Engineering an antibody Fv against a RelE/ParE family toxin

The binder covers a surface of strands and neighboring helices, where nonpolar side chains lie among charged and polar ones. The target is a type II toxin-antitoxin system RelE/ParE family toxin from the Bacteroidota/Chlorobiota group.

Target sequence: MKVISSQKFEKDLNKFPKITIDRIITKIKDLETGKENLDIRKLKSGSDYRLRVGDYRIIFEYDKLENETVILLHTVIHRKDAYK

Starting design: VH: QVQLQESGPGLVKPSETLSLTCTVSGGSINSDYFYWGWIRQPPGKGLEWIGSIYDSESTNYNPSLKSRVTISVDTSKNQFSLKMNSMTAADTAVYYCARHPGMVMELGNLHWGREFDYWGQGTLVTVSS VL: QSALTQPPSVSGAPGQRVAISCTGSSADIDGYTGFHWYQQLPRTAPKLLIYGNNRRPSGVPDRFSGSQSGTSASLVITGLQPEDEADYFCQSYDYRRGIVVFGTGTKVTVL

All structures and effects on binding here are computed predictions, not measurements. Numbering runs sequentially along each chain, without an antibody scheme. Binder residues are marked heavy or light, and unmarked residues belong to the target.

At the start, the heavy CDR3 loop pairs its backbone with target V3 and S5, while the light chain meets N14, D22 and I25. Each step edits the best design so far, called the reference, and is compared with it. Edits carry forward only when a step improves on the reference.

Step 1. The edits are heavy M to S at position 103, heavy L to K at 107 and light D to Y at 30. Predicted affinity worsens sharply. Heavy M103 bonds to the backbone of S5 and nestles against F9 and E10. Serine could plausibly leave that space empty, but the variant cannot be placed reliably on the target, and no edit can be singled out.

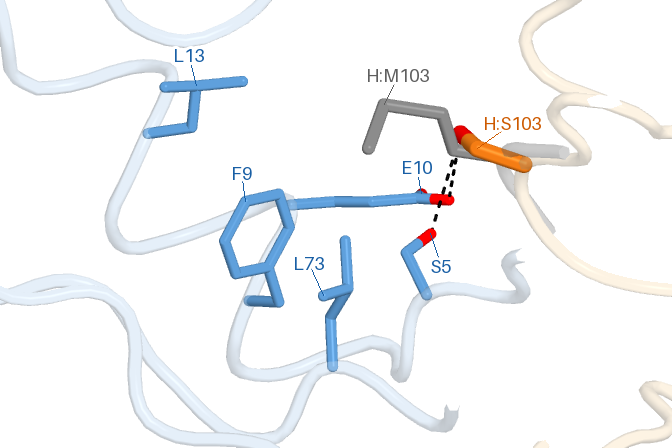
Heavy M to S at position 103, with the old side chain gray, the new one orange and target S5, F9, E10, L13 and L73 blue. Dashes in these pictures mark polar contacts in a single prediction; only those that persist from model to model count as bonds in the text.

Step 2. Introducing heavy Y to S at position 54 and light R to K at 96 keeps predicted affinity about the same. Serine still touches Q7, as the tyrosine does. Lysine gives up the arginine's hydrogen bonds to the backbone of N14 and F16, which suggests that these bonds add little here.

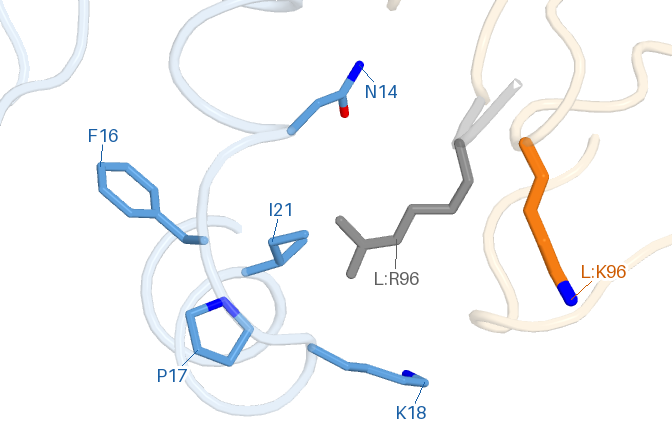
Light R to K at position 96, beside target N14, F16 and K18.

Step 3. Heavy V to T at position 104 and heavy L to F at 110, placed in the reference, shift predicted binding favorably. Threonine, like valine, only grazes the strand around V3. Phenylalanine keeps leucine's contact with I25, and its broader ring may cover that nonpolar side chain better, although the edits are not tested apart. Both carry forward.

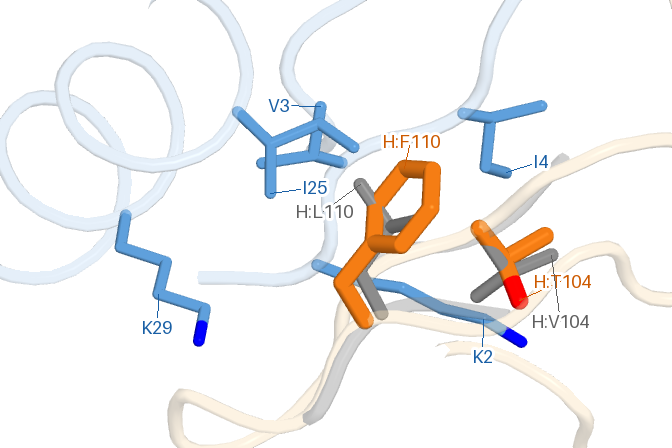
Heavy V to T at position 104 and L to F at 110, with target K2, V3, I4, I25 and K29.

Step 4. The edits are heavy Y to S at position 54, heavy L to D at 107 and light I to D at 29. Predicted affinity is roughly maintained. Serine again reaches Q7, and light 29 loses only a glancing contact with K18. Heavy 107 bonds to E32 through its backbone, which may explain why a very different side chain is tolerated.

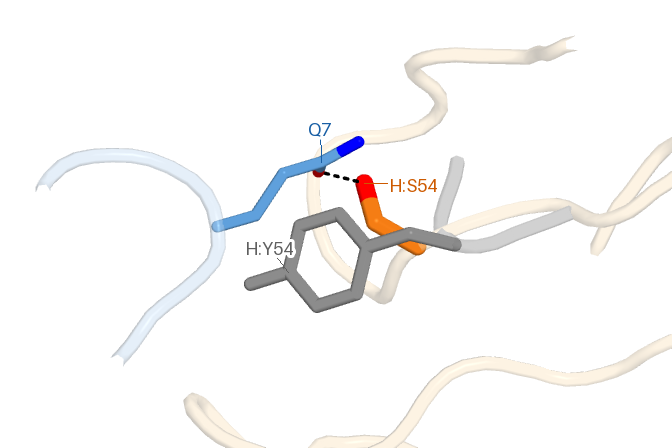
Heavy Y to S at position 54, beside target Q7.

Step 5. Introducing heavy P to G at position 101 and heavy L to R at 107 greatly raises predicted affinity. Heavy 101 has no lasting target contact before or after, and heavy 107 keeps its backbone bond to E32. Elsewhere, heavy F34 gains contact with E66 and heavy Y54 bonds to the backbone of Q7. Glycine may let the loop settle, and arginine may suit the acidic E32, but the contacts at the edited sites do not explain the gain. Both edits carry forward.

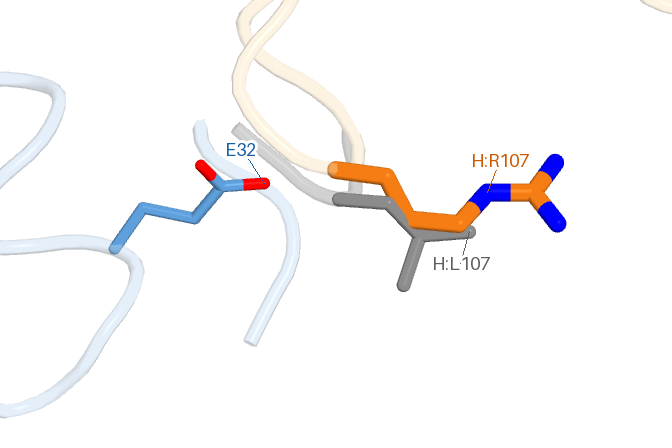
Heavy L to R at position 107, beside target E32.

Step 6. Heavy Y to F at position 35, heavy F to E at 110 and light D to N at 30 shift predicted binding very unfavorably. The binder moves on the target. Heavy F35 touches E10 as well as Q7, and light 30 loses its faint contact with K18. Heavy 110 trades packing against I25 for a salt bridge with K29, perhaps a poor exchange because water competes for exposed charges.

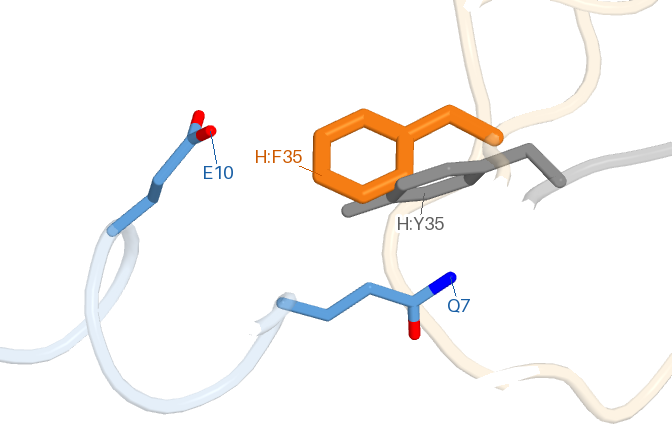
Heavy Y to F at position 35, with target Q7 and E10.

Step 7. The edits are heavy Y to F at position 54, heavy G to R at 102 and light Y to D at 95. Predicted affinity falls steeply. Without its hydroxyl, heavy 54 loses the bond to the Q7 backbone, and the short aspartate only brushes N14, where light Y95 rests. Heavy R102 adds a bond to the S5 backbone, apparently too little to compensate.

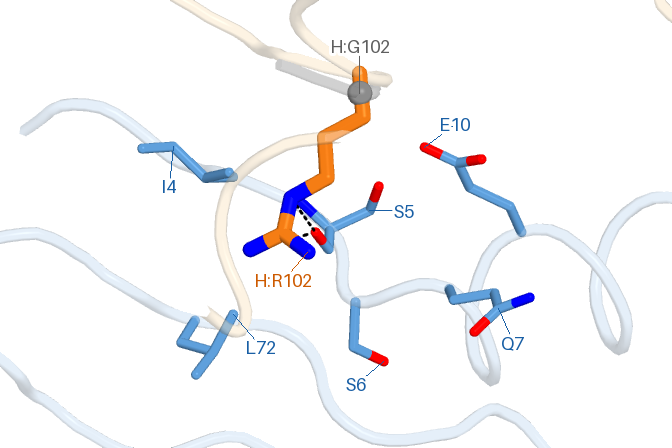
Heavy G to R at position 102, among target I4, S5, S6, Q7, E10 and L72.

Step 8. Introducing heavy Y to S at position 54 and heavy F to K at 110 greatly lowers predicted affinity. Lysine still lies against I25 but brings a charge to a nonpolar contact. The serine is tolerated in steps 2 and 4, which casts suspicion on the lysine. However, serine now also removes a bond to the Q7 backbone that those earlier references lack, so either edit may contribute.

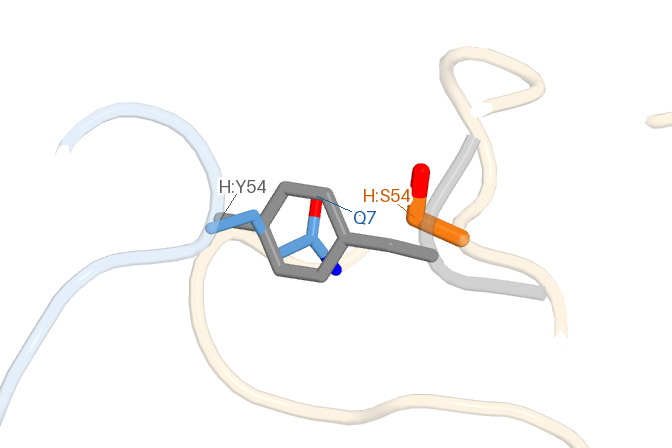
Heavy Y to S at position 54 near target Q7, with the old binder laid onto the new pose.

Step 9. Heavy Y to D at position 35 and heavy M to D at 105, placed in the reference, shift predicted binding unfavorably. Heavy Y35 rests on Q7, while heavy M105 pairs with the V3 backbone and lies among I28, K29 and E32. Neither aspartate holds a contact, and the binder sits differently. A short, charged side chain probably suits the methionine's largely nonpolar site poorly.

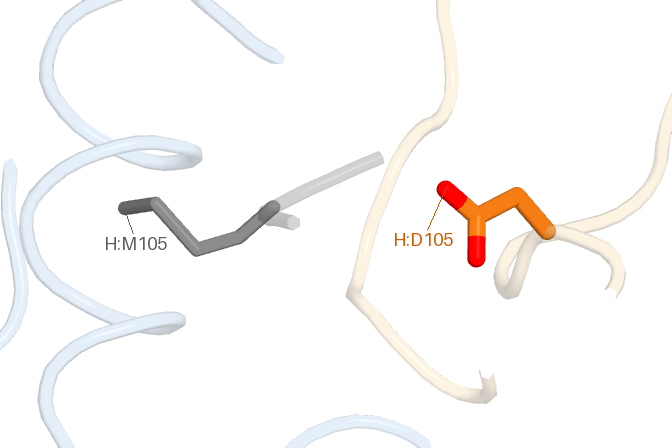
Heavy M to D at position 105, with the old binder laid onto the new pose and no target residue near enough to draw.

Step 10. The edits are heavy E to R at position 106 and light Y to M at 32. Predicted affinity worsens greatly. Heavy 106 still touches K2, but now sets a positive charge beside it, which may offset a new salt bridge with E68. Methionine loses the tyrosine's hydrogen bond to D22 and its packing against D22 and I25. Either change could be costly.

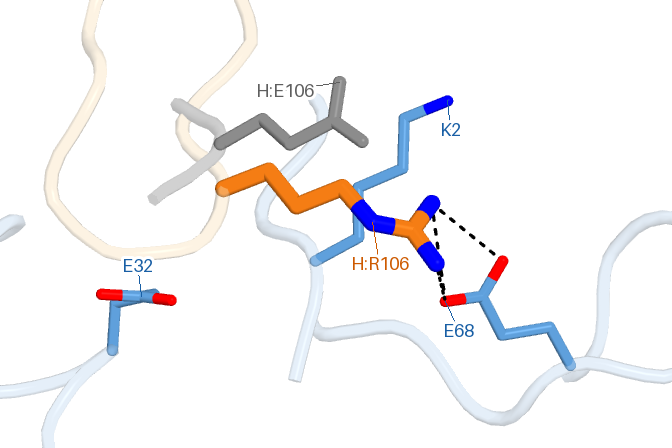
Heavy E to R at position 106, with target K2, E32 and E68.

Step 11. Introducing heavy R to F at position 99, heavy R to F at 107 and heavy W to F at 112 sharply lowers predicted affinity. In the reference, these residues respectively supply a salt bridge to E66, a backbone bond to E32 and packing against L13. Phenylalanine can neither pair with a charge nor fill a tryptophan's space, but the variant's placement is too uncertain to show what matters.

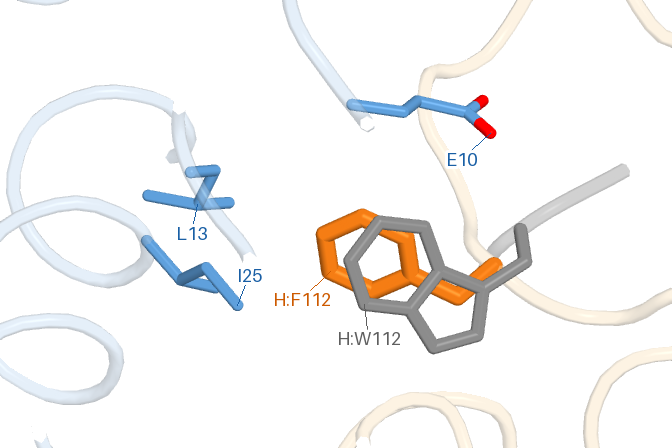
Heavy W to F at position 112, with target E10, L13 and I25.

Step 12. Heavy Y to K at position 33 and heavy G to N at 102 leave predicted binding about where it is. Lysine keeps the contact with I4, exchanges L65 for L72, and adds a salt bridge to D63 and a bond to the K64 backbone. Asparagine bonds to Q7 and E10, where glycine only grazes E10. These gains may be cancelled by the cost of shedding water and by losses elsewhere, including heavy F34 against E66.

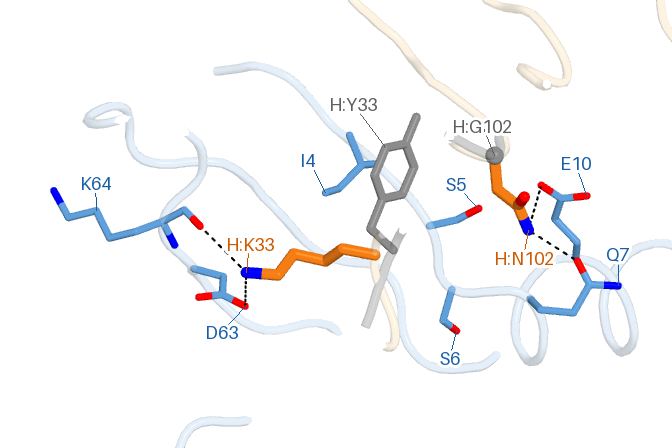
Heavy Y to K at position 33 and G to N at 102, with target I4, Q7, E10, D63 and K64.

Step 13. The edits are heavy G to L at position 108 and light Y to S at 32. Predicted affinity drops far below that of the reference. Heavy G108 offers its backbone to E32, an approach that leucine could crowd, and serine may be too short to reach D22 and I25 as light Y32 does. No dependable pose emerges to check either idea.

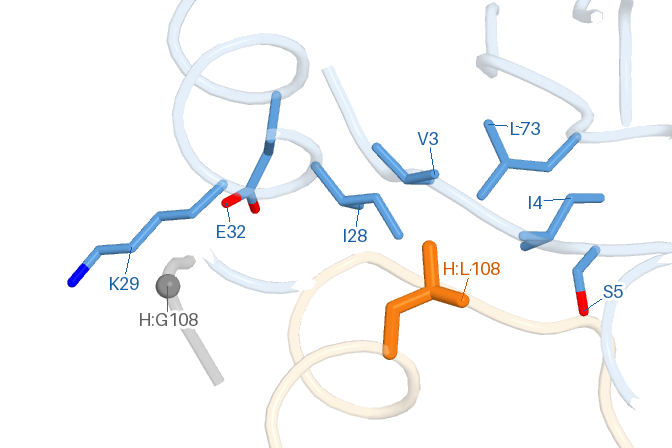
Heavy G to L at position 108 near target V3, I28, K29 and E32, with the variant laid onto the earlier design's pose.

Step 14. Introducing heavy S to R at position 58 and light R to H at 96 lowers predicted affinity. The small serine hydrogen bonds to Q7, whereas the long arginine merely skims Q7 and K11. Heavy Y54 also loses its bond to the Q7 backbone. Since light 96 gives up only a faint contact with N14, the disturbance around Q7 seems the likelier cause.

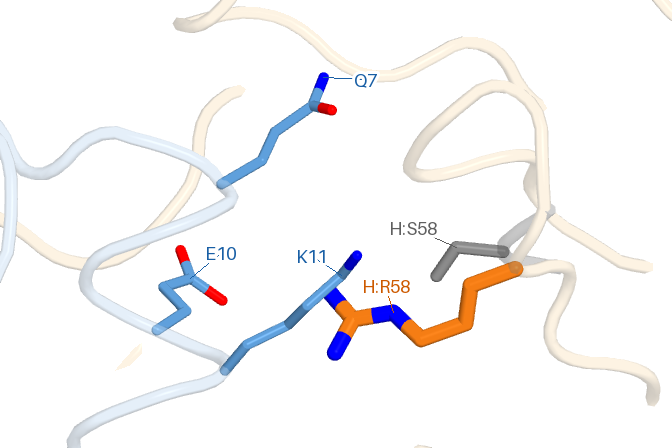
Heavy S to R at position 58 near target Q7, E10 and K11, with the old binder laid onto the new pose.

Step 15. Heavy F to I at position 34 and heavy Y to I at 35 shift predicted binding very unfavorably. The rings reach L65 and E66 from heavy 34 and Q7 from heavy 35, but neither isoleucine stays in touch with the target. Neighboring heavy Y33 also leaves L65, suggesting that the branched side chains alter how the heavy CDR1 loop sits.

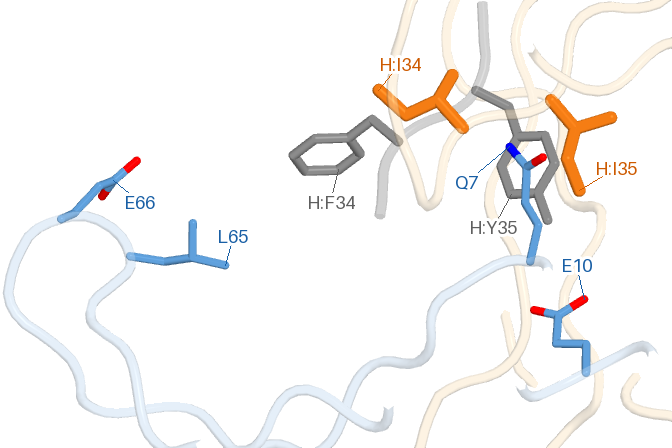
Heavy F to I at position 34 and Y to I at 35, with target Q7, E10, L65 and E66.

Step 16. The edits are heavy D to L at position 32, heavy Y to T at 35 and light Y to T at 32. Predicted affinity improves. Leucine removes a negative charge near D63, and heavy 32 exchanges its L72 contact for backbone bonding to Q7. Heavy T35 still touches Q7, heavy S58 switches from Q7 to K11, and light D30 gains a salt bridge with K18. Relief of repulsion and these new bonds may outweigh light T32's nearly lost contact with D22 and I25. All three edits carry forward.

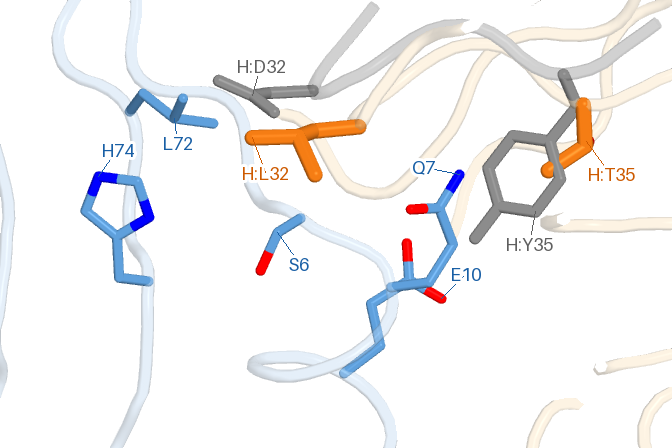
Heavy D to L at position 32 and Y to T at 35, with target S6, Q7, E10, L72 and H74.

Step 17. Introducing heavy S to D at position 31, heavy F to L at 34 and light Y to H at 95 greatly lowers predicted affinity. Heavy 31 loses only a slight touch on Q7, and histidine keeps the N14 contacts while adding a hydrogen bond. Leucine, however, misses L65 and E66, and the salt bridge from heavy R99 to E66 disappears. That patch is the more plausible source of the loss.

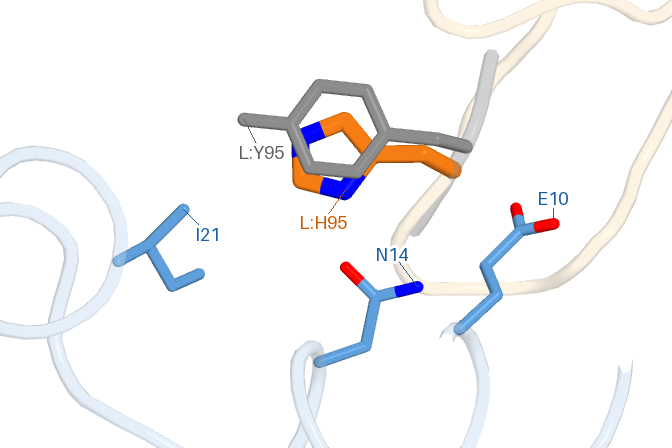
Light Y to H at position 95, with target E10, N14 and I21.

Step 18. Heavy Y to S at position 33, heavy Y to L at 54 and heavy T to V at 104 shift predicted binding strongly for the worse. Heavy 54 stays against Q7 and heavy 104 against K2. Serine cannot reproduce the tyrosine's packing against I4 and L65, and heavy F34 also leaves L65 and E66. Uncovering this patch probably explains much of the decline.

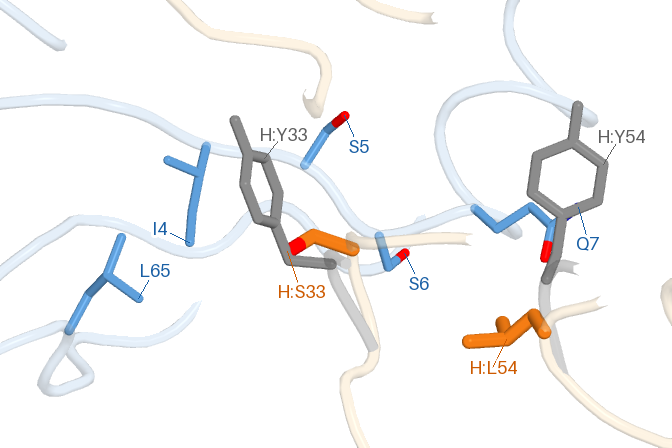
Heavy Y to S at position 33 and Y to L at 54, with target I4, S5, S6, Q7 and L65.

The best design is the one from step 16, which includes the edits of steps 3 and 5. It is predicted to bind far better than the starting design, and its interface is modelled with confidence.

Final design: VH: QVQLQESGPGLVKPSETLSLTCTVSGGSINSLYFTWGWIRQPPGKGLEWIGSIYDSESTNYNPSLKSRVTISVDTSKNQFSLKMNSMTAADTAVYYCARHGGMTMERGNFHWGREFDYWGQGTLVTVSS VL: QSALTQPPSVSGAPGQRVAISCTGSSADIDGTTGFHWYQQLPRTAPKLLIYGNNRRPSGVPDRFSGSQSGTSASLVITGLQPEDEADYFCQSYDYRRGIVVFGTGTKVTVL

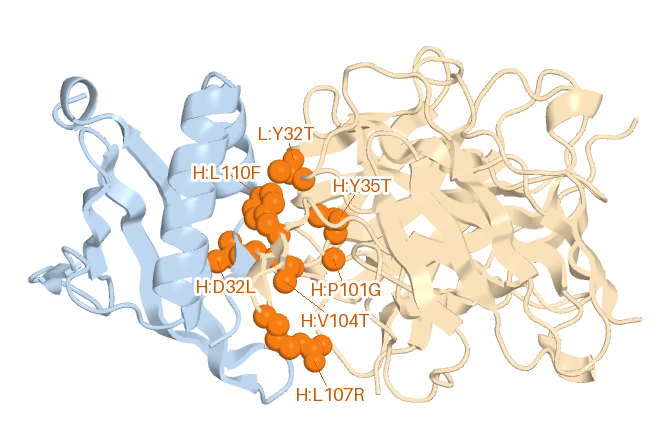
The whole final complex, with the target pale blue, the binder pale orange and side chains that differ from the start as orange spheres.

The predictions favor a binder that combines backbone hydrogen bonds with nonpolar packing, although grouped edits leave each position's share an inference. In heavy CDR3, they favor methionines at heavy 103 and 105, which pair with the backbone of S5 and V3 and reach F9 and I28. Large rings at heavy 110 and 112 cover I25 and L13, and arginines at heavy 99 and 114 meet E66 and E10. The preferred loop also holds heavy G101 and T104, with heavy R107 and G108 presenting their backbones to E32.

In heavy CDR1, the predictions favor an uncharged heavy 32, a side chain at heavy 33 long enough to reach I4, and phenylalanine at heavy 34 against L65 and E66, all with backbones directed at Q7. Threonine can serve at heavy 35 and light 32, at least alongside heavy L32. Light D30 pairs with K18, and a ring at light 95 covers N14.

The predictions disfavor designs that shorten the methionines, put charge at heavy 105 or 110, add bulk at heavy 58 or 108, set a positive charge beside K2, or uncover I4 and L65. Added salt bridges and hydrogen bonds do not reliably improve predicted binding when existing packing is lost.